# Fitting an antibody Fv to a helical face of a TIGR02391 family protein

A valine ringed by charged side chains marks the middle of this site, a largely helical surface on a TIGR02391 family protein from Actinomycetes. The binder is an antibody Fv. Every structure and binding outcome described here comes from computational prediction, not measurement.

Target sequence: MIELPPRTAPVRRLSFEGLHPAVAEASADLFADGHFSRAVNEAFKLIEVRVRDLLGSETSGTKLMDEAFGGKAPRLNIPGHEGRSGQDEQTGFHAIFRGAMLGICNPGAHELVVEQDAQEALEYVALASLLHRRLDSSTAES

Starting Fv: VH: QVQLQESGPGLVKPSETLSLTCTVSGGSINVDTVFWTWIRQSPGKGLEWIGHITYNGRTHYNPSLKSRLTISIDTSKTQFSLKLSSVTAADTAIYYCVRRLLIGSKQIWGQGTMVTVSS VL: DIQMTQSPSSLSASVGDRVTITCQASQDIRDDLNWYQQKPGKAPKLLIYDASYLRTGVPSRFSGSGSGTDFTFTISSLQPEDIATYFCQHSGLRYNAFGGGTKVEIK

Folding the sequences together gives this model.
């Protein structure tokens, strides 16, 4: 009993199969062809498009994320714990969405790094996948 | 591989309703970030976006057609459809169904179907 | 409504020539502009998306530039297989509009 063999299902390698379907649709072929910076950009630009669609807004970038997740009465609410923990989750994801538009949707900010490191590019794409899943679970207007 | 095929009558009388169906094969229609799109092409107006629908039923229509237009989706049949009422000769065109993301390079076009509006 | 004005409506050039096509949007559309090639009897084929990015498999002689309202499509060295009609498209979430097209022929 002390040293049982590992259970059968090892932790799966990070792959597009396990990521959000929107990310796979937008980026998998680009990634497979070695277009890593474009694969990252497509996945994050699609987040912006989805948020704009959910709001019916014409804004973009960080202003769009502030309109969506910020303020006293956010238009999109991240599901979470009640009370202060839920407020912290909302504030935290507002900052993450805002920062992704500012720091990742600008191709020059990451282009050289991800072009030479497929693992890092895949990590960026995985972050986009997480944000797409948070959008799936978000609710419009409280 | 995902393939799209338009189907419907090739001839429609003026004032009647044009009805087309796009059948999607080789893949799922219930992908949230895909816009199931209708586009037409006529000698007089060139290429014209008609509108699109997502798998959960959200639509956007060309304002010039909105009052006569319904786009719908049937996920159980892997189909989406177009209805355009009160047609005139100006609605004569090749009609394409298109699978696209709003951004990015992934697009799949049907072959197109010719619809003539004539008495 | 956003209108796309494409110029010229047709052109004729020799193999090896540089070809330039322009599109003007009636208002700022950022980089939400695509370029398509259409050959007779075929559906349009996407060549360039988001104003400047080549679709995978499109030859490098094709390029696009611009943002806001003024956009340019260039074929750096025209080839016989490039005979086609080319279209710009504003591809917005709630509205899409195509330019009038440019028919490109070989002298």
């Amino acid at each position: 009993m002390i040293e049982l063999p590992p259970r059968t299902a090892p932790v799966r390698r990070l792959s597009f199969e396990g990521l959000h379907p929107a990310v796979a649709e937008a980026s998998a072929d680009l990634f497979a062809d070695g277009h890593f910076s474009r694969a990252v950009n497509e996945a994050f630009k699609l987040i912006e498009v989805r948020v704009r669609d959910l709001l019916g807004s014409e804004t973009s970038g960080t202003k769009l994320m502030d309109e969506a997740f910020g303020g006293k009465a956010p238009r999109l609410n991240i599901p979470g714990h009640e009370g202060r923990s839920g407020q912290d989750e909302q504030t935290g994801f507002h900052a993450i969405f805002r920062g992704a538009m500012l720091g990742i949707c600008n191709p020059g900010a990451h282009e050289l790094v991800v072009e030479q490191d497929a693992q890092e590019a895949l990590e960026y794409v995985a972050l986009a996948s997480l944000l797409h899943r948070r959008l799936d679970s978000s609710t419009a207007e409280s | 591989q995902v393939q799209l095929q338009e189907s419907g009558p090739g001839l429609v009388k003026p004032s009647e309703t044009l009805s087309l169906t796009c059948t999607v094969s080789g893949g799922s229609i219930n992908v949230d970030t895909v816009f199931w799109t209708w586009i037409r092409q006529s000698p007089g107006k060139g290429l014209e976006w008609i509108g699109h629908i997502t798998y959960n039923g959200r639509t956007h229509y060309n304002p010039s057609l909105k009052s006569r237009l319904t786009i719908s989706i049937d996920t159980s049949k892997t189909q989406f459809s177009l209805k355009l009422s009160s047609v005139t000769a100006a609605d004569t065109a090749i009609y394409y169904c298109v699978r696209r993301l709003l951004i990015g390079s992934k697009q799949i076009w049907g072959q197109g179907t010719m619809v003539t509006v004539s008495s | 409504d956003i209108q796309m004005t494409q110029s010229p409506s047709s052109l004729s050039a020799s193999v090896g020539d540089r070809v330039t096509i322009t599109c003007q949007a009636s208002q700022d559309i950022r980089d939400d502009l695509n370029w398509y090639q259409q050959k007779p009897g075929k559906a349009p084929k996407l060549l360039i998306y988001d104003a400047s990015y080549l679709r995978t498999g499109v030859p490098s002689r094709f390029s696009g530039s611009g943002s806001g309202t003024d956009f340019t499509f260039t074929i750096s060295s025209l080839q016989p297989e490039d005979i086609a009609t080319y279209f710009c498209q504003h591809s917005g979430l709630r509205y899409n509009a195509f330019g009038g097209g440019t028919k490109v022929e070989i002298k």

Binder residues carry H: for the heavy chain or L: for the light chain, and target residues have no prefix. Numbering is sequential along each chain and follows no antibody scheme.

The valine is Val49, and in the starting model H:Leu102 and H:Ile103 of CDR-H3 rest against it. Around them, the heavy chain forms salt bridges with Glu25, Asp29, Arg50 and Asp53, and the light chain with Arg38, Lys45 and Glu58. Each candidate is built from and compared with the reference, meaning the best design so far.

## H:Asp32 to Gly

The model suggests that changing H:Asp32 to Gly hinders recognition of the target. This CDR-H1 aspartate pairs with Arg50, although it also lies near the like-charged Asp136. With glycine, the Fv has no reliable placement, perhaps because the salt bridge is worth more than relief from the repulsion. The starting design remains the reference.

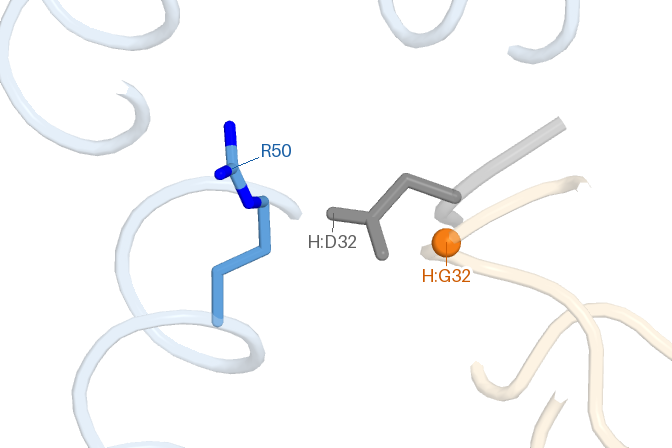
H:Asp32 to Gly beside Arg50, with the old side chain gray, the new one orange and target residues blue. Dashes in these pictures mark polar contacts in a single prediction; the discussion ignores those that don't recur across predictions.

## H:His60 to Tyr, H:Leu101 to His and L:Arg94 to Leu

Set against the reference, the candidate with H:His60 to Tyr, H:Leu101 to His and L:Arg94 to Leu is predicted to bind more weakly. Beforehand, H:His60 grazes Asp53, H:Leu101 lies against Glu25 and Ala26, and L:Arg94 bonds to the Gly56 backbone while pairing with Glu58. The new pose is uncertain, and no single replacement can be blamed. None is kept.

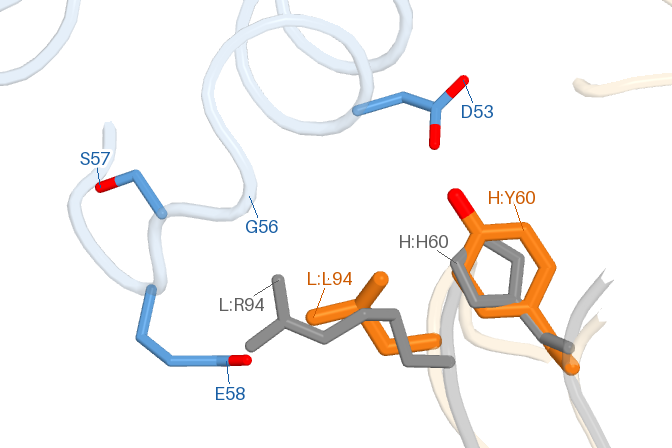
L:Arg94 to Leu and H:His60 to Tyr, laid onto the earlier pose, with Asp53, Gly56, Ser57 and Glu58.

## L:Leu93 to Lys

Changing L:Leu93 to Lys gives a far worse predicted binder than the reference, and it is dropped. This CDR-L3 leucine leans on Arg52 and Asp53, whereas lysine yields no dependable pose. A positive charge beside Arg52 may be a poor substitute for compact nonpolar packing.

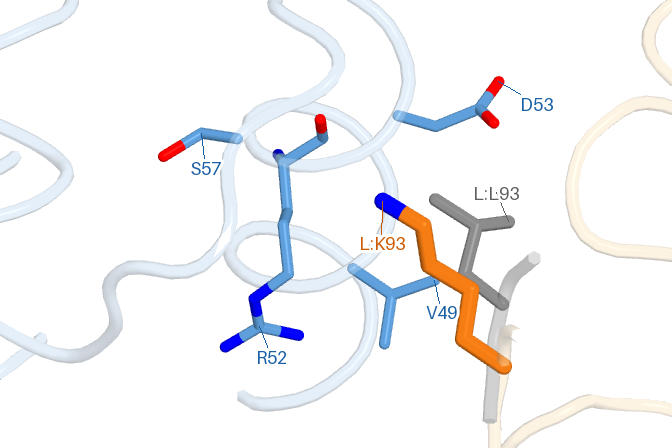
L:Leu93 to Lys among Val49, Arg52, Asp53 and Ser57.

## H:Leu102 to Arg, L:Tyr49 to Ile and L:Thr56 to Val

With H:Leu102 to Arg, L:Tyr49 to Ile and L:Thr56 to Val, the interaction is expected to be strongly disfavoured. In the reference, H:Leu102 covers Val49, the framework residue L:Tyr49 hydrogen-bonds to Arg38, and L:Thr56 brushes Leu30 and Asp33. The candidate cannot be placed with confidence and is discarded. Putting a charge against Val49 is a plausible cause, but it is not tested alone.

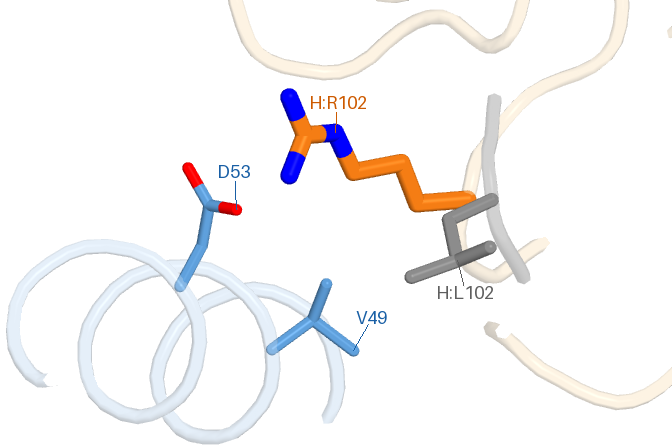
H:Leu102 to Arg beside Val49 and Asp53.

## L:Tyr49 to Ile, L:Leu93 to Pro and L:Arg94 to Gln

The next candidate combines L:Tyr49 to Ile, L:Leu93 to Pro and L:Arg94 to Gln. Its computed binding is much weaker, so the reference stands. The replacements remove the hydroxyl that meets Arg38, the leucine on Arg52 and Asp53, and the charge facing Glu58. Proline may also distort CDR-L3, but there is no trustworthy pose in which to check.

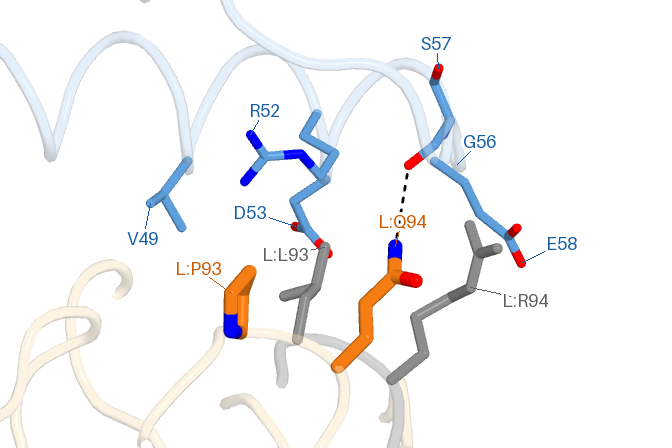
L:Arg94 to Gln and L:Leu93 to Pro near Val49, Arg52, Asp53, Gly56 and Glu58.

## H:Ile103 to Ala

The model suggests that changing H:Ile103 to Ala leaves recognition about the same, and the reference is retained. Isoleucine touches Lys45, Leu46 and Val49, while alanine keeps Lys45 and Leu46 but no longer reaches the valine. Hydrophobic bulk here apparently adds little.

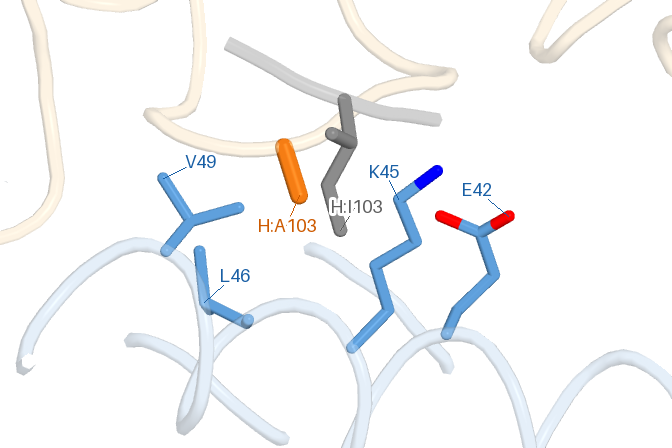
H:Ile103 to Ala facing Glu42, Lys45, Leu46 and Val49.

## L:Tyr53 to Trp

Compared with the reference, the L:Tyr53 to Trp candidate is predicted to bind more tightly. The CDR-L2 tyrosine both lies against Arg38 and hydrogen-bonds to it. Tryptophan keeps only the packing, so its broader ring, a good partner for an arginine's flat cationic group, probably more than repays the lost bond. This candidate becomes the reference.

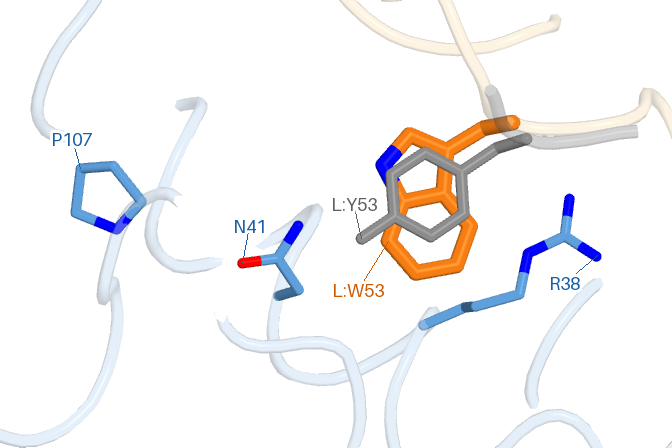
L:Tyr53 to Trp with Arg38, Asn41 and Pro107.

## L:Leu93 to Phe

Changing L:Leu93 to Phe makes a far worse binder in the prediction. In the current reference the leucine fits against Val49, Arg52 and Asp53, but phenylalanine gives no convincing pose and is not kept. Hydrophobicity alone seems insufficient, and the rigid ring may not fit.

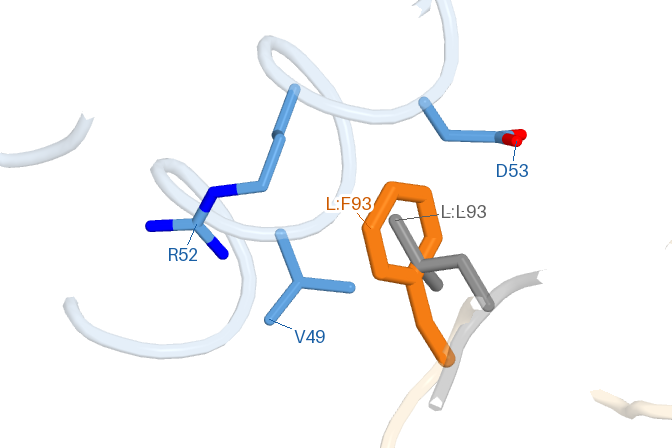
L:Leu93 to Phe beside Val49, Arg52 and Asp53.

## L:Leu93 to Tyr

With L:Leu93 to Tyr, the modelled interaction is again heavily disfavoured, and leucine stays. A hydroxyl could in principle bond to Arg52 or Asp53, yet the leucine's packing gives way to an uncertain pose. Taken with lysine and phenylalanine, this suggests a need for leucine's size and branched shape.

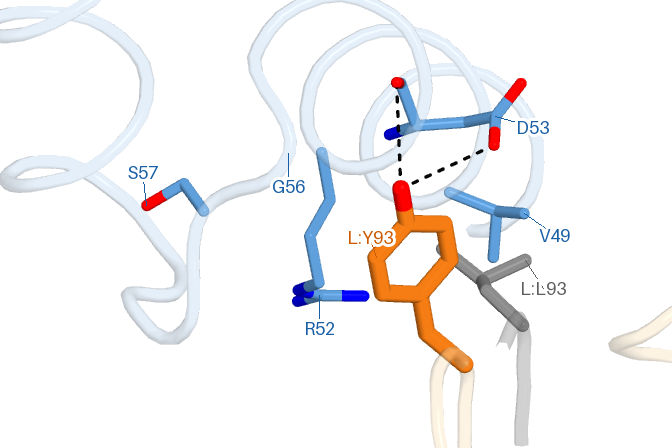
L:Leu93 to Tyr among Val49, Arg52, Asp53, Gly56 and Ser57.

## H:Thr33 to Tyr, H:Ile103 to Phe and H:Ser105 to Arg

Here H:Thr33 to Tyr, H:Ile103 to Phe and H:Ser105 to Arg are evaluated together. The candidate is predicted to bind more strongly and becomes the reference.

In CDR-H1, where threonine touches only Ala22, H:Tyr33 spreads over His20, Pro21, Ala22 and Arg50. H:Phe103 meets the same residues as the isoleucine it replaces: Glu42, Lys45, Leu46 and Val49. H:Ser105 has no persistent partner, whereas H:Arg105 bonds to the Ala26 backbone, pairs with Asp29 and Glu42, and lies along Leu30.

Elsewhere, H:Leu101 gains Ala26 and H:Leu102 trades Leu46 for Asp53. L:Asp31 loses its salt bridge to Lys45, and L:Asp50 no longer sits close to Glu42. The added reach of tyrosine and arginine is a reasonable explanation, but the gain belongs to the whole set.

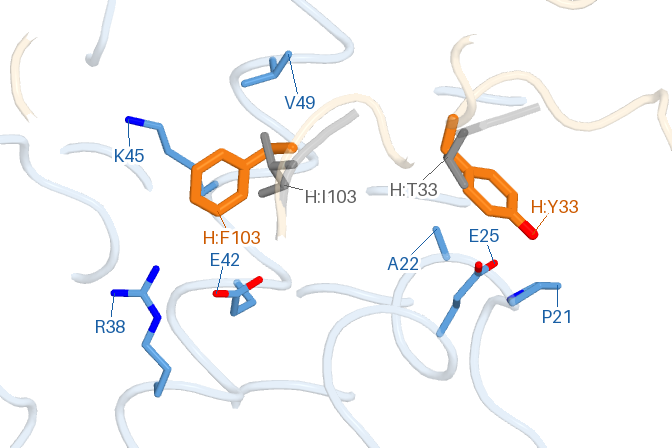
H:Ile103 to Phe and H:Thr33 to Tyr with Pro21, Ala22, Glu25, Arg38, Glu42, Lys45 and Val49.

## H:Phe103 to Thr

The model suggests that changing H:Phe103 to Thr enhances recognition, and the replacement is carried forward. Threonine keeps Lys45, Leu46 and Val49 while releasing Glu42. Around it, H:Tyr33 gains Glu25, H:Phe35 takes over from H:Leu102 on Asp53, and H:Leu101 moves from Ala26 to Leu46, while L:Tyr49 loses a hydrogen bond to Glu42. A small, partly polar residue may suit this border between charged and nonpolar surface and let its neighbours settle.

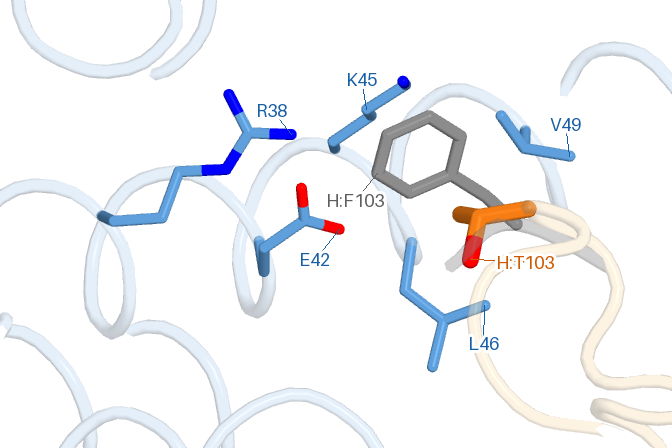
H:Phe103 to Thr facing Arg38, Glu42, Lys45, Leu46 and Val49.

## H:Asn56 to Met

The H:Asn56 to Met candidate and the reference are predicted to bind about equally. Neither side chain at this CDR-H2 position holds a lasting contact with the target. H:Asp32 is no longer close to Asp136, but that brings no evident benefit, and asparagine stays.

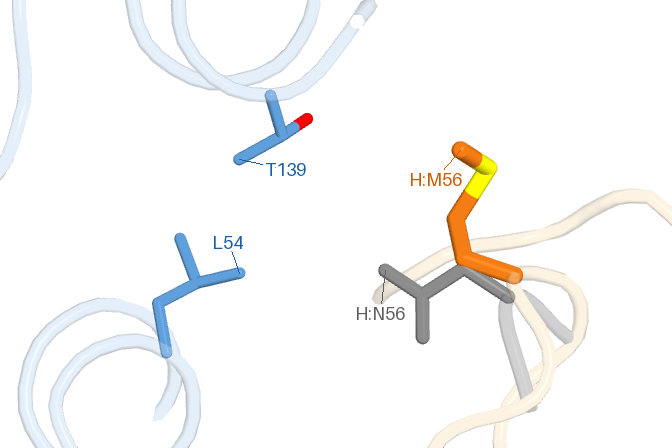
H:Asn56 to Met with Leu54 and Thr139.

## H:Tyr33 to Asn, H:Arg105 to Val and L:Leu93 to Tyr

Combining H:Tyr33 to Asn, H:Arg105 to Val and L:Leu93 to Tyr gives a far worse predicted binder, which is set aside. It removes the ring covering His20, Pro21, Ala22, Glu25 and Leu46, the arginine holding Ala26 and Asp29, and the leucine on Val49 and Arg52. No reliable pose emerges. Because L:Leu93 to Tyr is already very damaging alone, this says little about the heavy-chain replacements.

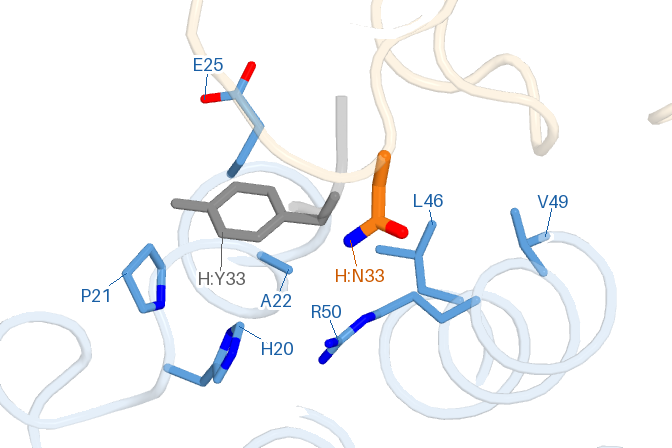
H:Tyr33 to Asn near His20, Pro21, Ala22, Glu25, Leu46, Val49 and Arg50.

## H:Tyr33 to Phe, L:Tyr49 to Phe and L:Arg94 to Glu

With H:Tyr33 to Phe, L:Tyr49 to Phe and L:Arg94 to Glu, the interaction is expected to be disfavoured, so the reference holds. H:Phe33 preserves the tyrosine's contacts and adds Arg50. L:Phe49 settles on Leu30, which its predecessor only skims. L:Glu94, however, loses the arginine's bonds to Gly56 and Glu58 and scarcely reaches Ser57, and the salt bridge from L:Asp50 to Lys45 also goes. Charge reversal beside Glu58 is the likeliest cause, though it is not isolated.

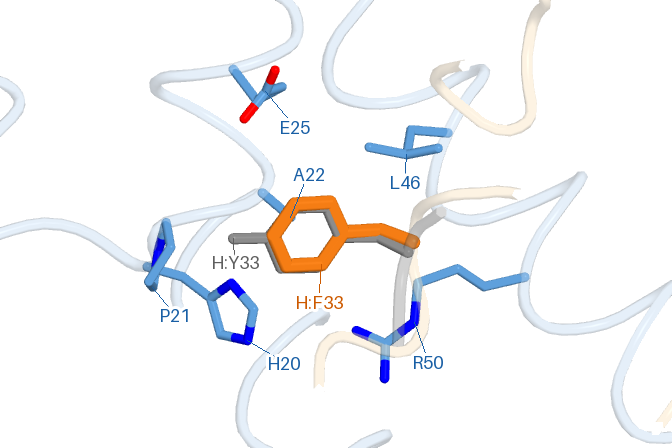
H:Tyr33 to Phe with His20, Pro21, Ala22, Glu25, Leu46 and Arg50.

## H:Thr54 to Asn

The next replacement is H:Thr54 to Asn, in CDR-H2. Computed binding is about as strong as the reference's, and it is not adopted. Asparagine turns a glancing contact with Asp53 into a hydrogen bond, while H:Lys106 loses its salt bridge to Asp29. These may cancel, or the new bond may merely replace one to water.

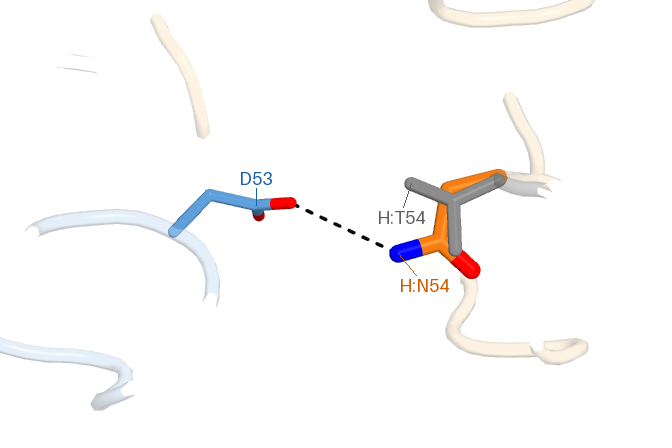
H:Thr54 to Asn beside Asp53.

## H:Tyr33 to Asp

The model suggests that changing H:Tyr33 to Asp severely hinders recognition. Aspartate still touches Ala22 and Leu46, but it uncovers His20 and Pro21 and puts a negative charge near Glu25. H:Asp32 also loses Arg50, H:Leu101 loses Leu46, and H:Thr103 loses Val49. New polar links, from H:Thr103 and H:Arg105 to Glu42 and from L:Asp32 to Lys45, do not compensate. Lost packing and repulsion probably both contribute, and tyrosine stays.

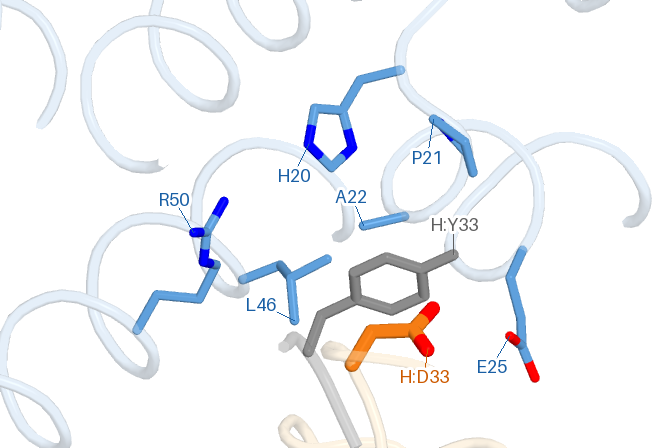
H:Tyr33 to Asp with His20, Pro21, Ala22, Glu25, Leu46 and Arg50.

## H:Thr103 to Val

Against the reference, the H:Thr103 to Val candidate is predicted to bind far more weakly and is not kept. Valine swaps a hydroxyl for a methyl and retains Val49 but not Lys45 or Leu46. H:Leu101 slips from Leu46 back to Ala26, H:Tyr33 leaves Glu25, and H:Arg105 leaves Glu42.

The hydroxyl may help seat the loop in its charged surroundings. However, it shows no hydrogen bond to the target in the reference, and nonpolar residues are tolerated here in earlier designs, so the contacts do not fully explain so large a loss.

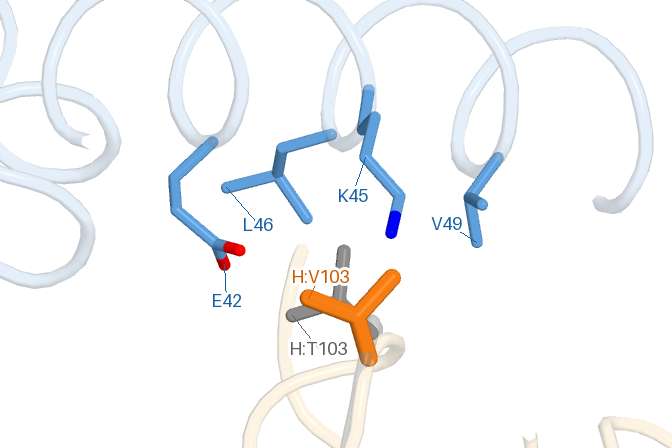
H:Thr103 to Val facing Glu42, Lys45, Leu46 and Val49.

## The resulting design

The best design overall is the one produced by H:Phe103 to Thr. It differs from the start by H:Thr33 to Tyr, H:Ile103 to Thr, H:Ser105 to Arg and L:Tyr53 to Trp. Its predicted binding is far better than that of the starting Fv, and its interface is modelled with confidence.

Final Fv: VH: QVQLQESGPGLVKPSETLSLTCTVSGGSINVDYVFWTWIRQSPGKGLEWIGHITYNGRTHYNPSLKSRLTISIDTSKTQFSLKLSSVTAADTAIYYCVRRLLTGRKQIWGQGTMVTVSS VL: DIQMTQSPSSLSASVGDRVTITCQASQDIRDDLNWYQQKPGKAPKLLIYDASWLRTGVPSRFSGSGSGTDFTFTISSLQPEDIATYFCQHSGLRYNAFGGGTKVEIK

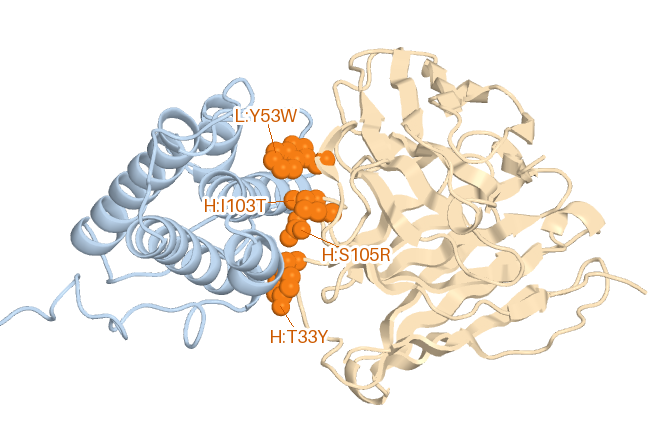
The whole final complex, with the target pale blue, the binder pale orange and side chains that differ from the start as orange spheres.

## What this target wants from a binder

At the centre, the predictions favour compact, uncharged side chains over Leu46 and Val49, supplied by H:Leu101, H:Leu102, H:Thr103 and L:Leu93. At H:103, threonine is preferred to both phenylalanine and valine. On the flanks they favour aromatic rings, with H:Tyr33 across His20, Pro21 and Ala22, and L:Trp53 against Arg38.

Around the rim, the favoured design matches charge with opposite charge. H:Asp32 meets Arg50, and L:Asp50 meets Arg38 and Lys45. H:Arg99 pairs with Glu25, H:Arg105 and H:Lys106 with Asp29, H:Arg58 with Asp53, and L:Arg94 with Glu58. Of these, only H:Asp32 is tested alone.

The predictions argue against lysine or an aromatic ring at L:93, an acid at H:33 and glycine at H:32. With less certainty, since they come in combinations, arginine at H:102 and loss of the positive charge at L:94 are also best avoided. The replacements tried at H:54 and H:56, on the edge of the site, bring no predicted gain.